# Designing a minibinder against an acetyltransferase

The target is an acetyltransferase, or possibly one domain of it, and the binder is a 71-residue protein with three helices and a short tail.

Target sequence: MKEPIETDRLLLRELLFSDVDGLFELESNPNVHLFVGNKPVTRIDECRAYVEFIHQQYKDFGTGRWAVILKETNEFLGWSGIKFITNEINNHKDFYEIGYRFIEKHWGKGYATEAGKAFIDYAFNEMKVDALYAYADAGNENSRKILEKLGLRYVNSFEYEGELEVWYELKNPNL

Starting binder: SREERAQRREGREVFRQYAPSPEFQRDFQEWLRENRPDVADRVDELPPDEQGALMAEYKRARAMALDQRGI

Co-folded model of the target and the binder:
């Protein structure tokens, strides 16, 4: 397992099977899924399958979504991290995506920005990736504001799975 | 054969046990119709190991969909 990353308030670590209760709270909430396909989970075993799927990504690509833990309380807040995308999206293939998804009661506390900044630093300085990308539903204003706070810039819009999406980019300044 | 019919019946019982909720069953059937039309109409008649493989395929596809969009 990779070494955890620490921020002021957060512990960022690879997902564990002990996270499935927190993942279920996260992924079963329809408000969390409003802009990501609107298909929340209905069973906790879907979350176990998700952890298995993510563990395989760590094995295949050396990176993927990590758990975001509040150090003060040891609470699971959600996930964030760097995912390697192998299929073509918006004329990009084989690229690194930054993402995040947080339990609703933890929204509005700056956790996504704090985690995202740490993952950008990790991606650019430890993983040495050339660029990070993100795409979001065009109507997802809160997530777009977070991407802008992280320093990603809007590039264009595109259609993806019948929805209007927006594409963001951040180039590694050290390359 | 009686053996083939018994295997099909056993497979249906295992499948029901493995996918207990009506919502899960409905979503799995919908996914089969869209992604595995070759077997969607007859999944209950397949041997238990084939039903299990289809269920594993569905669970992986579901996990992939959960992971597909980061934000």
């Amino acid at each position: 397992m990779k070494e955890p990353i620490e921020t002021d308030r957060l512990l960022l670590r690879e997902l564990l099977f002990s996270d499935v209760d927190g993942l279920f709270e996260l992924e079963s909430n329809p408000n969390v899924h409003l802009f990501v396909g609107n298909k929340p989970v209905t069973r906790i075993d879907e979350c176990r399958a998700y952890v298995e799927f993510i563990h395989q990504q760590y094995k295949d690509f050396g990176t993927g979504r990590w758990a975001v833990i509040l150090k003060e309380t040891n609470e699971f807040l959600g996930w964030s991290g760097i995912k390697f995308i192998t299929n073509e999206i918006n004329n990009h293939k084989d690229f690194y995506e930054i993402g995040y998804r947080f339990i609703e009661k933890h929204w509005g506390k700056g956790y996504a920005t704090e985690a995202g900044k740490a993952f950008i630093d990790y991606a650019f300085n430890e993983m040495k990736v050339d660029a990070l990308y993100a795409y979001a539903d065009a109507g997802n204003e809160n997530s777009r504001k977070i991407l802008e706070k992280l320093g990603l810039r809007y590039v264009n819009s595109f259609e993806y799975e019948g929805e209007l999406e927006v594409w963001y980019e951040l180039k590694n300044p050290n390359l | 054969s009686r053996e083939e019919r018994a295997q099909r019946r056993e497979g249906r019982e295992v499948f029901r046990q493995y996918a207990p909720s009506p919502e899960f069953q409905r979503d799995f059937q919908e996914w089969l119709r869209e992604n595995r039309p070759d077997v969607a109409d007859r999944v209950d008649e397949l041997p238990p190991d084939e039903q299990g493989a289809l269920m594993a395929e569905y669970k992986r596809a579901r996990a992939m969909a959960l992971d597909q969009r980061g934000i």

The site runs from the target's R43, D45 and E46, across aromatic Y50 and F53 and basic R65 and K83, to a pocket lined by G99, Y100, A136 and L147. The binder's third helix and tail lie along it. All structures here are computed, and every effect on binding comes from a model's assessment of the interface, not from measurement.

A script chooses the mutations. Each mutant is built on the best design so far and compared with it.

## The end of helix 3 and the tail

What do D67A, G70P and I71L do together? Binder D67 forms salt bridges with target R65 and K83 and hydrogen bonds with Y50 and Q57. In the tail, G70 makes only glancing contact and I71 fills the pocket.

Prediction: Binding is weaker, and the model cannot place the mutant reliably. Alanine removes the bridging charge and proline restricts the backbone, so either could be responsible.

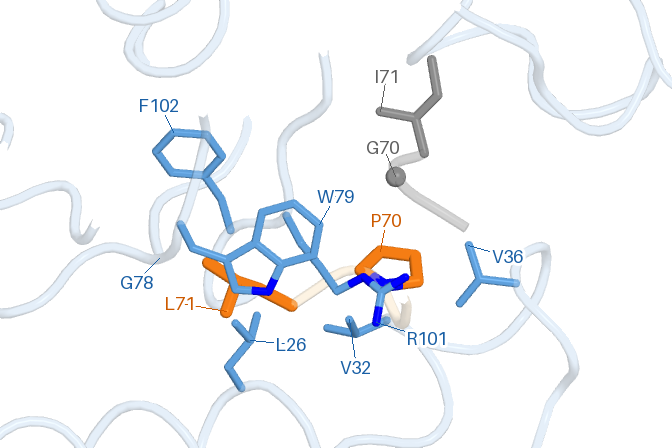
I71L and G70P, laid onto the earlier design's pose near target V36, W79 and R101, with old side chains gray, new ones orange and target residues blue. In every panel, a dashed line is a polar contact in that particular model; a bond that most other predictions lack is treated as absent in the text.

How does D67R fare with Q68I? Binder D67 pairs with the two basic target residues, while Q68 hydrogen-bonds to target Y160 and E161.

Prediction: Affinity falls, with no trustworthy pose. Arginine would put positive charge beside target R65 and K83, and isoleucine has no side-chain hydrogen bonds to offer.

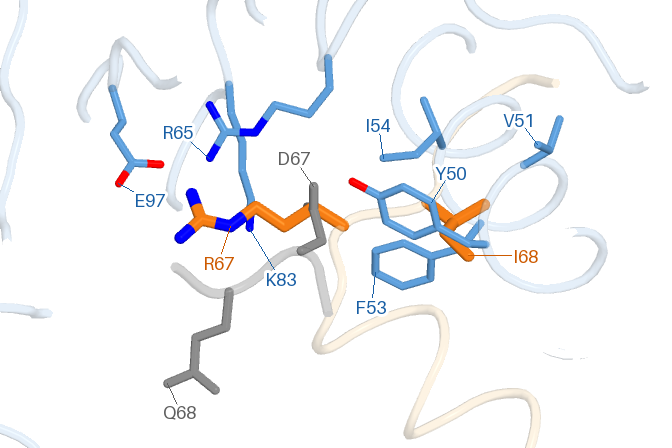
D67R and Q68I, laid onto the earlier design's pose near target Y50, R65 and K83.

## Along helix 3

What follows from Q7R, K59Q and M64R? Binder Q7 has no steady target contact, K59 forms a salt bridge with target D45, and M64 rests on F53.

Prediction: Binding is much stronger, and all three mutations are carried forward. Binder R7 stays clear of the target, Q59 only brushes D45 and A49, and R64 still rests on F53. Target R43 gains a salt bridge from binder D27 and a hydrogen bond from Y58. The helices may settle better, though no single mutation can be credited.

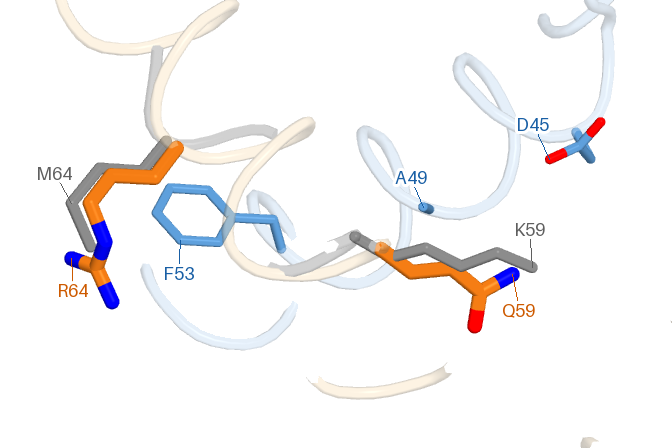
K59Q and M64R beside target D45, A49 and F53.

Next, what about Y58A, Q59V and G70Y? Binder Y58 hydrogen-bonds to target R43, Q59 brushes D45 and A49, and G70 lies loosely near R65 and W79.

Prediction: The combination is deleterious. The new binder Y70 packs against target R65 and W79 and hydrogen-bonds to R65, but binder D67 loses its salt bridge to that arginine. A58 also gives up the R43 contact. The ring may simply be displacing a better partner.

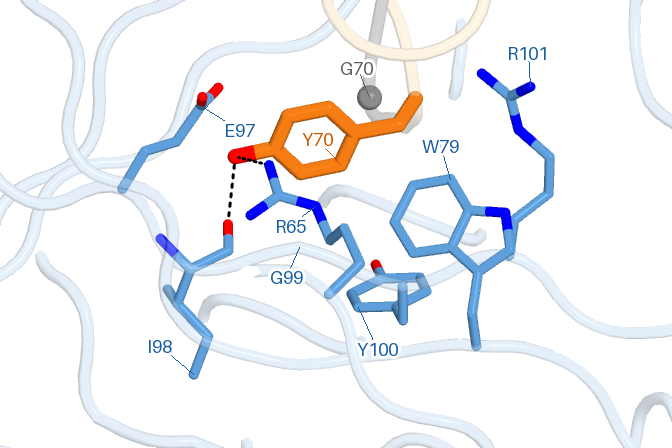
G70Y among target R65, W79, E97 and Y100.

How does the binder respond to D27E, L66K and R69M? Its D27 pairs with target R43, L66 packs against V41 and Y50, and R69 forms salt bridges with E161 and E165.

Prediction: Affinity drops sharply, and the binding mode becomes uncertain. A charge arrives at a hydrophobic contact while another leaves an acidic patch, and both changes are plausible costs.

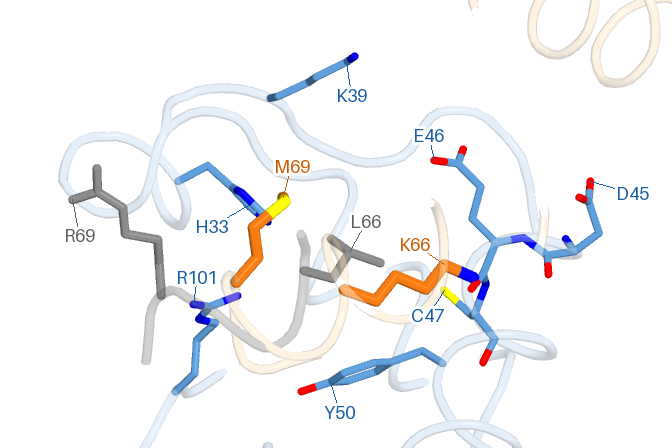
R69M and L66K, laid onto the earlier design's pose near target K39, E46, Y50 and R101.

## The tail pocket and the patch at target V41

What happens with E23W and I71W? Binder E23 grazes target R43, and I71 sits against G99, Y100, A136 and L147.

Prediction: Binding is far weaker. Binder W23 still only grazes R43, while W71 keeps the pocket contacts, reaches target I98, A134 and I146, and hydrogen-bonds to the I98 backbone. These added contacts do not explain the loss, although the large ring may strain the fit.

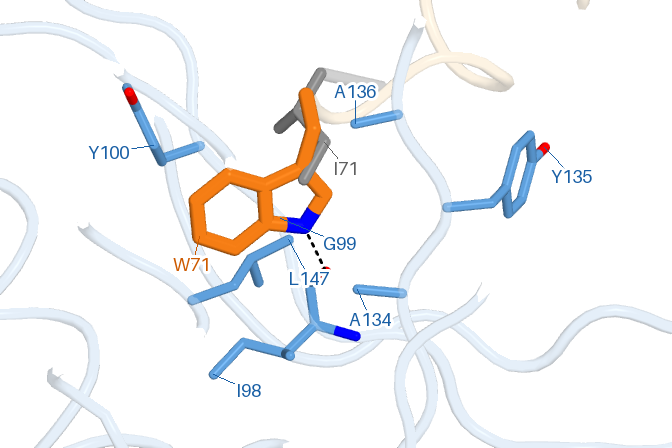
I71W among target I98, Y100, A136 and L147.

What is the effect of L66G with R69L? Binder L66 covers target V41 and Y50, and R69 touches V36 as well as pairing with E161 and E165.

Prediction: The pair is strongly deleterious, leaving no dependable pose. Glycine removes the packing side chain and tends to loosen helices, while leucine cannot form salt bridges.

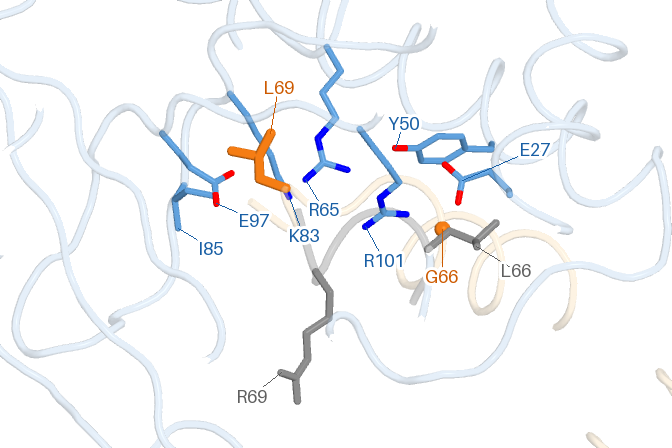
R69L and L66G, laid onto the earlier design's pose near target Y50, R65 and R101.

How do Y58K, A63V and L66Y turn out? Binder Y58 bonds to target R43, A63 lies against A49 and F53, and L66 against V41 and Y50.

Prediction: Affinity falls steeply, and the model is unsure where the binder sits. Two larger side chains may crowd the helix face, and lysine could repel target R43.

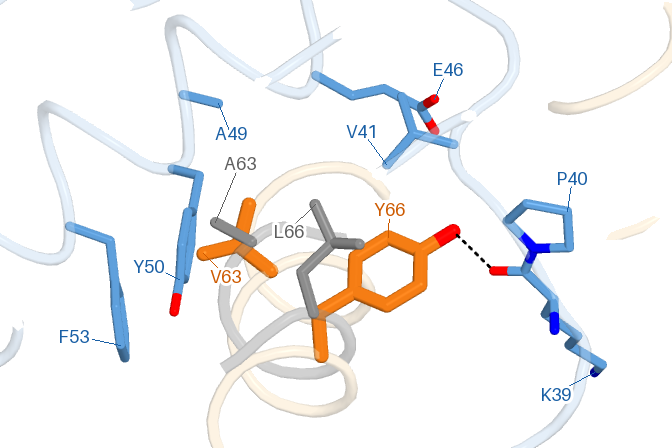
L66Y and A63V near target V41, A49, Y50 and F53.

What do F24H and L66N bring? Binder F24 lightly touches target R43 and D45, while L66 occupies the V41 and Y50 patch.

Prediction: Binding is again much weaker, without a convincing pose. Asparagine is close to leucine in size but polar, so it probably suits this patch poorly. Histidine may contribute too.

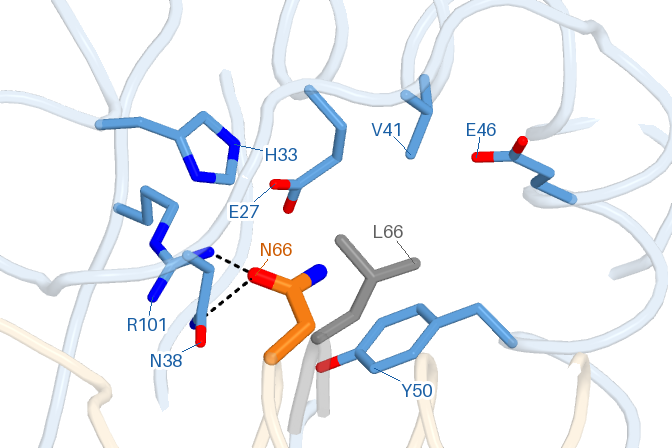
L66N near target V41, E46 and Y50.

## Outer positions and polar contacts

What comes of E13R and P48I? Neither binder residue, in helix 1 and helix 3 respectively, touches the target steadily.

Prediction: Affinity rises, and this becomes the best design so far. Neither replacement makes a lasting target contact, so the interface offers no direct explanation. Removing proline might steady helix 3, or the added positive charge might help.

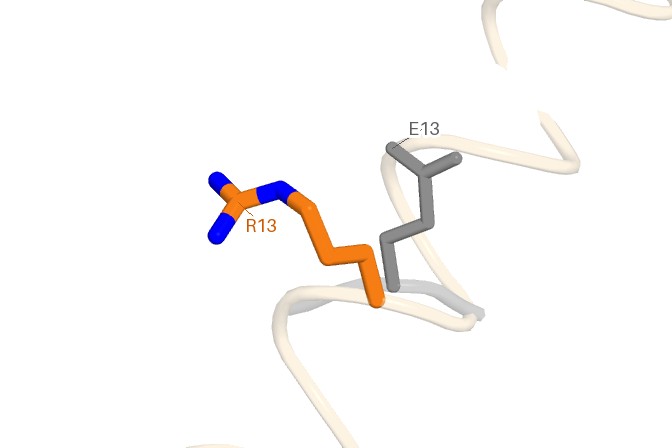
E13R, with no target residue close enough to be drawn.

How does R69N perform alongside I71L? Binder R69 pairs with target E161 and E165 and hydrogen-bonds to the Y160 backbone, while I71 occupies the pocket.

Prediction: Binding is weaker. Binder L71 keeps the pocket contacts and adds backbone hydrogen bonds with target Y135 and D137, but N69 only skims V36, R101 and Y135. The missing salt bridges are the likelier cause.

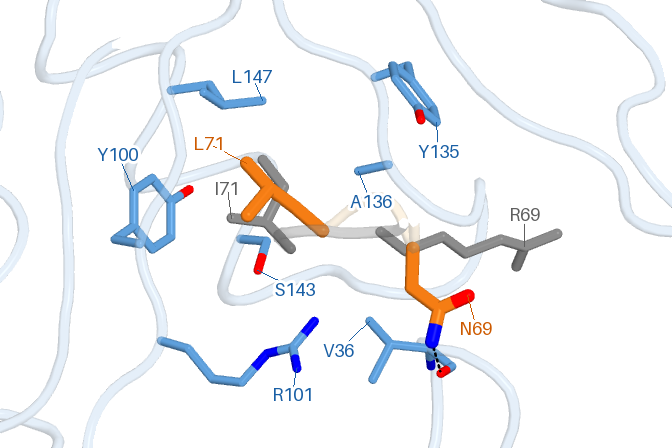
I71L and R69N near target V36, Y100, R101 and A136.

What about Q68H with G70D? Binder Q68 hydrogen-bonds to target Y135 and Y160, and G70 bonds to R101 through its backbone.

Prediction: This mutant is deleterious. Binder H68 packs against target Y160 and bonds to E161. D70 gains salt bridges with target R65 and K83 but sits near like-charged E97, and binder D67 loses R65. As with tyrosine, a side chain at position 70 seems to compete for that arginine.

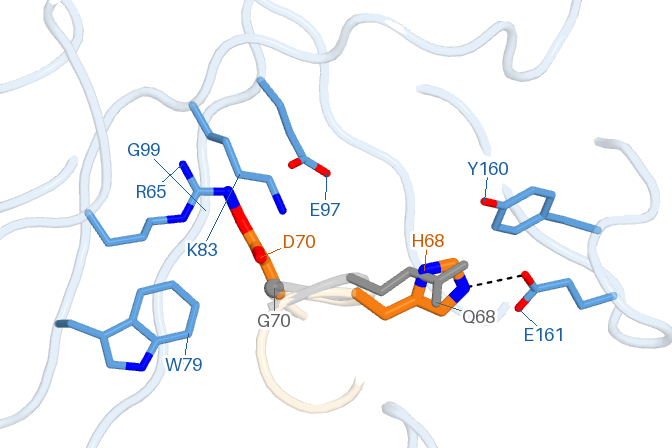
G70D and Q68H near target R65, K83, E97, Y160 and E161.

Where do D27E and D67Y lead? Binder D27 forms a salt bridge with target R43, and D67 with R65 and K83.

Prediction: Affinity falls. Binder E27 keeps its bridge and bonds to target T42, but approaches acidic E46. Y67 spreads over target Y50, F53 and I54 while losing both salt bridges and the hydrogen bonds to Y50 and Q57. Broader packing apparently cannot make up for these changes.

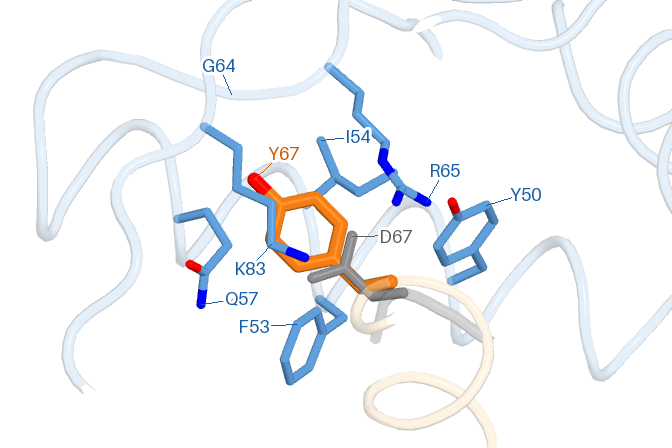
D67Y among target Y50, F53, I54, R65 and K83.

What happens when R62K joins D67E? Binder R62 pairs with target E46 and bonds to the backbone of K39 and P40, while D67 bridges R65 and K83.

Prediction: Binding is far weaker, although both charges are preserved. Binder K62 keeps only the E46 salt bridge, and E67 bridges K83 but no longer R65. Geometry seems to matter: lysine lacks arginine's spread of hydrogen-bond donors, and glutamate holds its charge one carbon farther out.

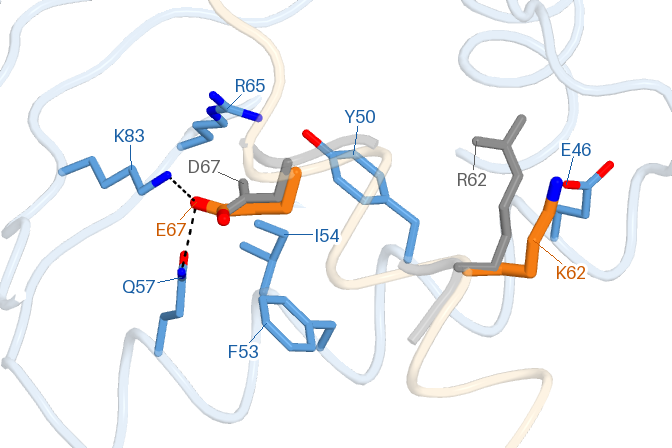
D67E and R62K near target E46, Q57, R65 and K83.

## Around helix 2 and the face of helix 3

How do E3A and S21D affect the complex? Neither binder E3, in helix 1, nor S21, in the loop before helix 2, has a steady target contact.

Prediction: The pair is beneficial and is carried forward. Binder A3 stays off the target, and D21 lies near like-charged target D45, which would not explain a gain. Elsewhere, new hydrogen bonds link binder R62 to target N38, the L66 backbone to R101, and the G70 backbone to Y100. The benefit may be indirect.

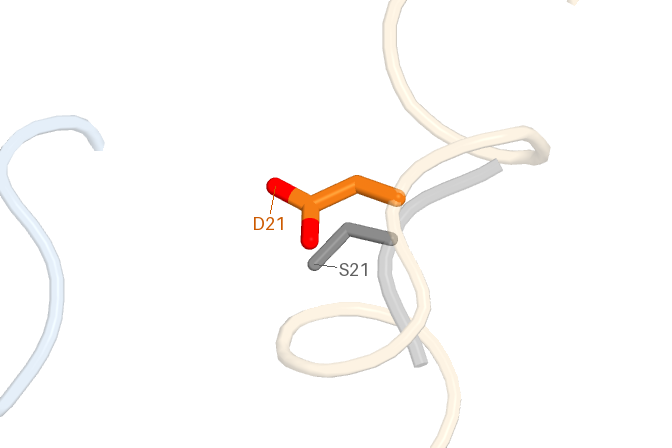
S21D, with no target residue near enough to be drawn.

What results from E23P, L66I and D67P? Binder E23 grazes target R43, L66 packs against V41 and Y50, and D67 pairs with R65 and K83.

Prediction: Affinity falls greatly, and no reliable pose emerges. Prolines could disrupt both helices, and one removes the D67 charge, so little can be concluded about isoleucine itself.

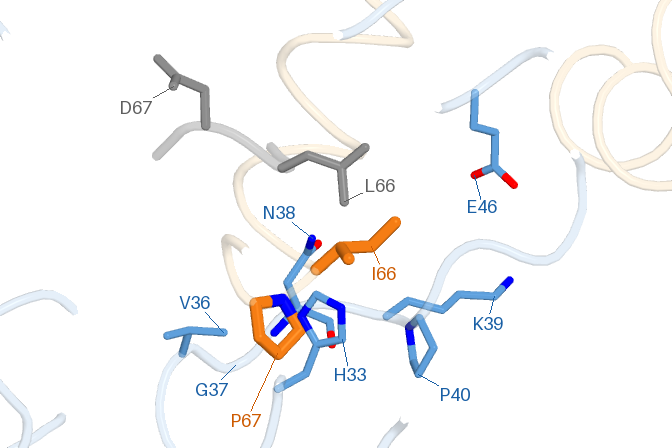
D67P and L66I, laid onto the earlier design's pose near target V36, K39, P40 and E46.

What do D27Y and A65N change? Binder D27 forms a salt bridge with target R43, and A65 just reaches N38.

Prediction: Binding is much weaker. Binder Y27 packs against target R43 without pairing charges, and N65 brushes K39. Binder D21 picks up an R43 salt bridge, but Y58 loses its hydrogen bond there and R62 its bond to N38. The polar network around this edge appears disturbed.

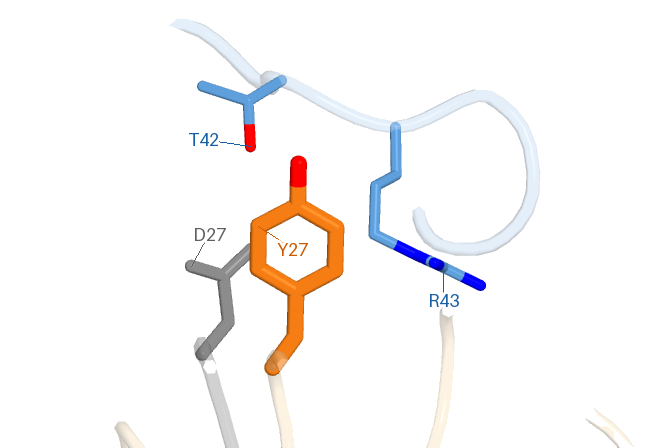
D27Y beside target T42 and R43.

How does E23D fare with L66R? Binder E23 lies at the fringe of target R43, while L66 packs against V41 and Y50 and bonds to R101 through its backbone.

Prediction: The mutations are strongly deleterious. Binder D23 remains peripheral. R66 keeps target V41 but leaves Y50 and bonds to the K39 backbone, while binder R62 loses its bonds to N38, K39 and P40. The new arginine probably both packs poorly and displaces its neighbour.

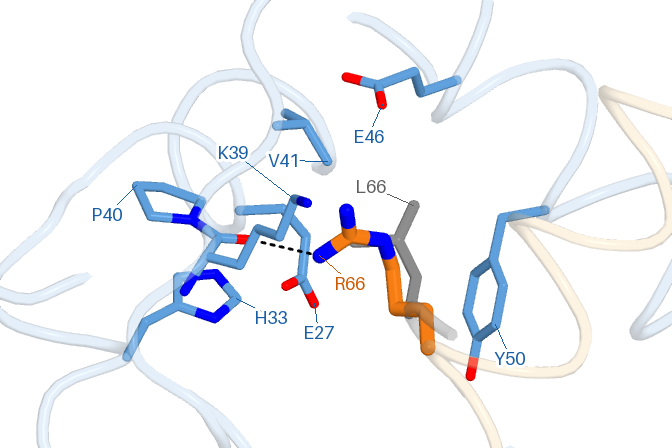
L66R near target K39, P40, V41 and Y50.

## What this target wants from a binder

The best design overall carries E3A, Q7R, E13R, S21D, P48I, K59Q and M64R. Its modelled interface is confident, and its predicted binding is much stronger than that of the starting design.

Final binder: SRAERARRREGRRVFRQYAPDPEFQRDFQEWLRENRPDVADRVDELPIDEQGALMAEYQRARARALDQRGI

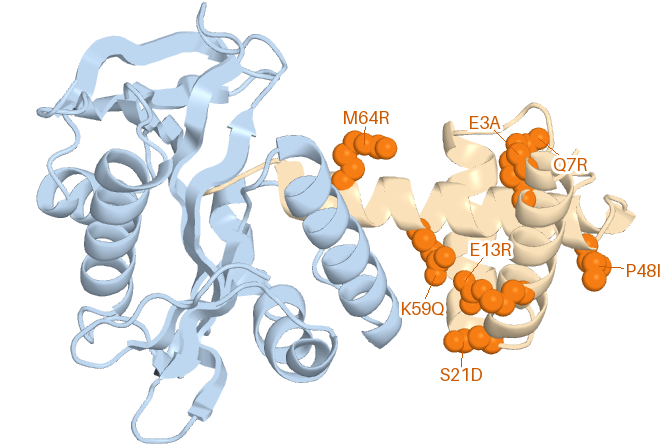
The whole final complex, with the target pale blue, the binder pale orange and side chains that differ from the start as orange spheres.

The predictions favor keeping the chemistry of the binder's helix 3 and tail. Position 66 suits leucine against target V41 and Y50, and every mutant altering it fares much worse in the model. Position 67 suits a short acid that reaches both target R65 and K83. Arginine at 62 links target E46 to the N38–P40 loop, and arginine at 69 meets the acidic patch around E165. Small alanine at 63 fits against target A49 and F53, glycine at 70 leaves R65 available, and a medium aliphatic side chain at 71 fills the pocket. Binder D27 and Y58 hold target R43, while Q68 offers a polar contact near E161.

The predictions argue against polar residues at 66, bulk at 70 or 71, prolines in the contacting helices, and assuming that equal charges are interchangeable. Extra contacts alone do not ensure a predicted gain, and the improvements here come from peripheral or non-contacting positions. Because mutations always arrive in groups, each single-position preference remains an inference.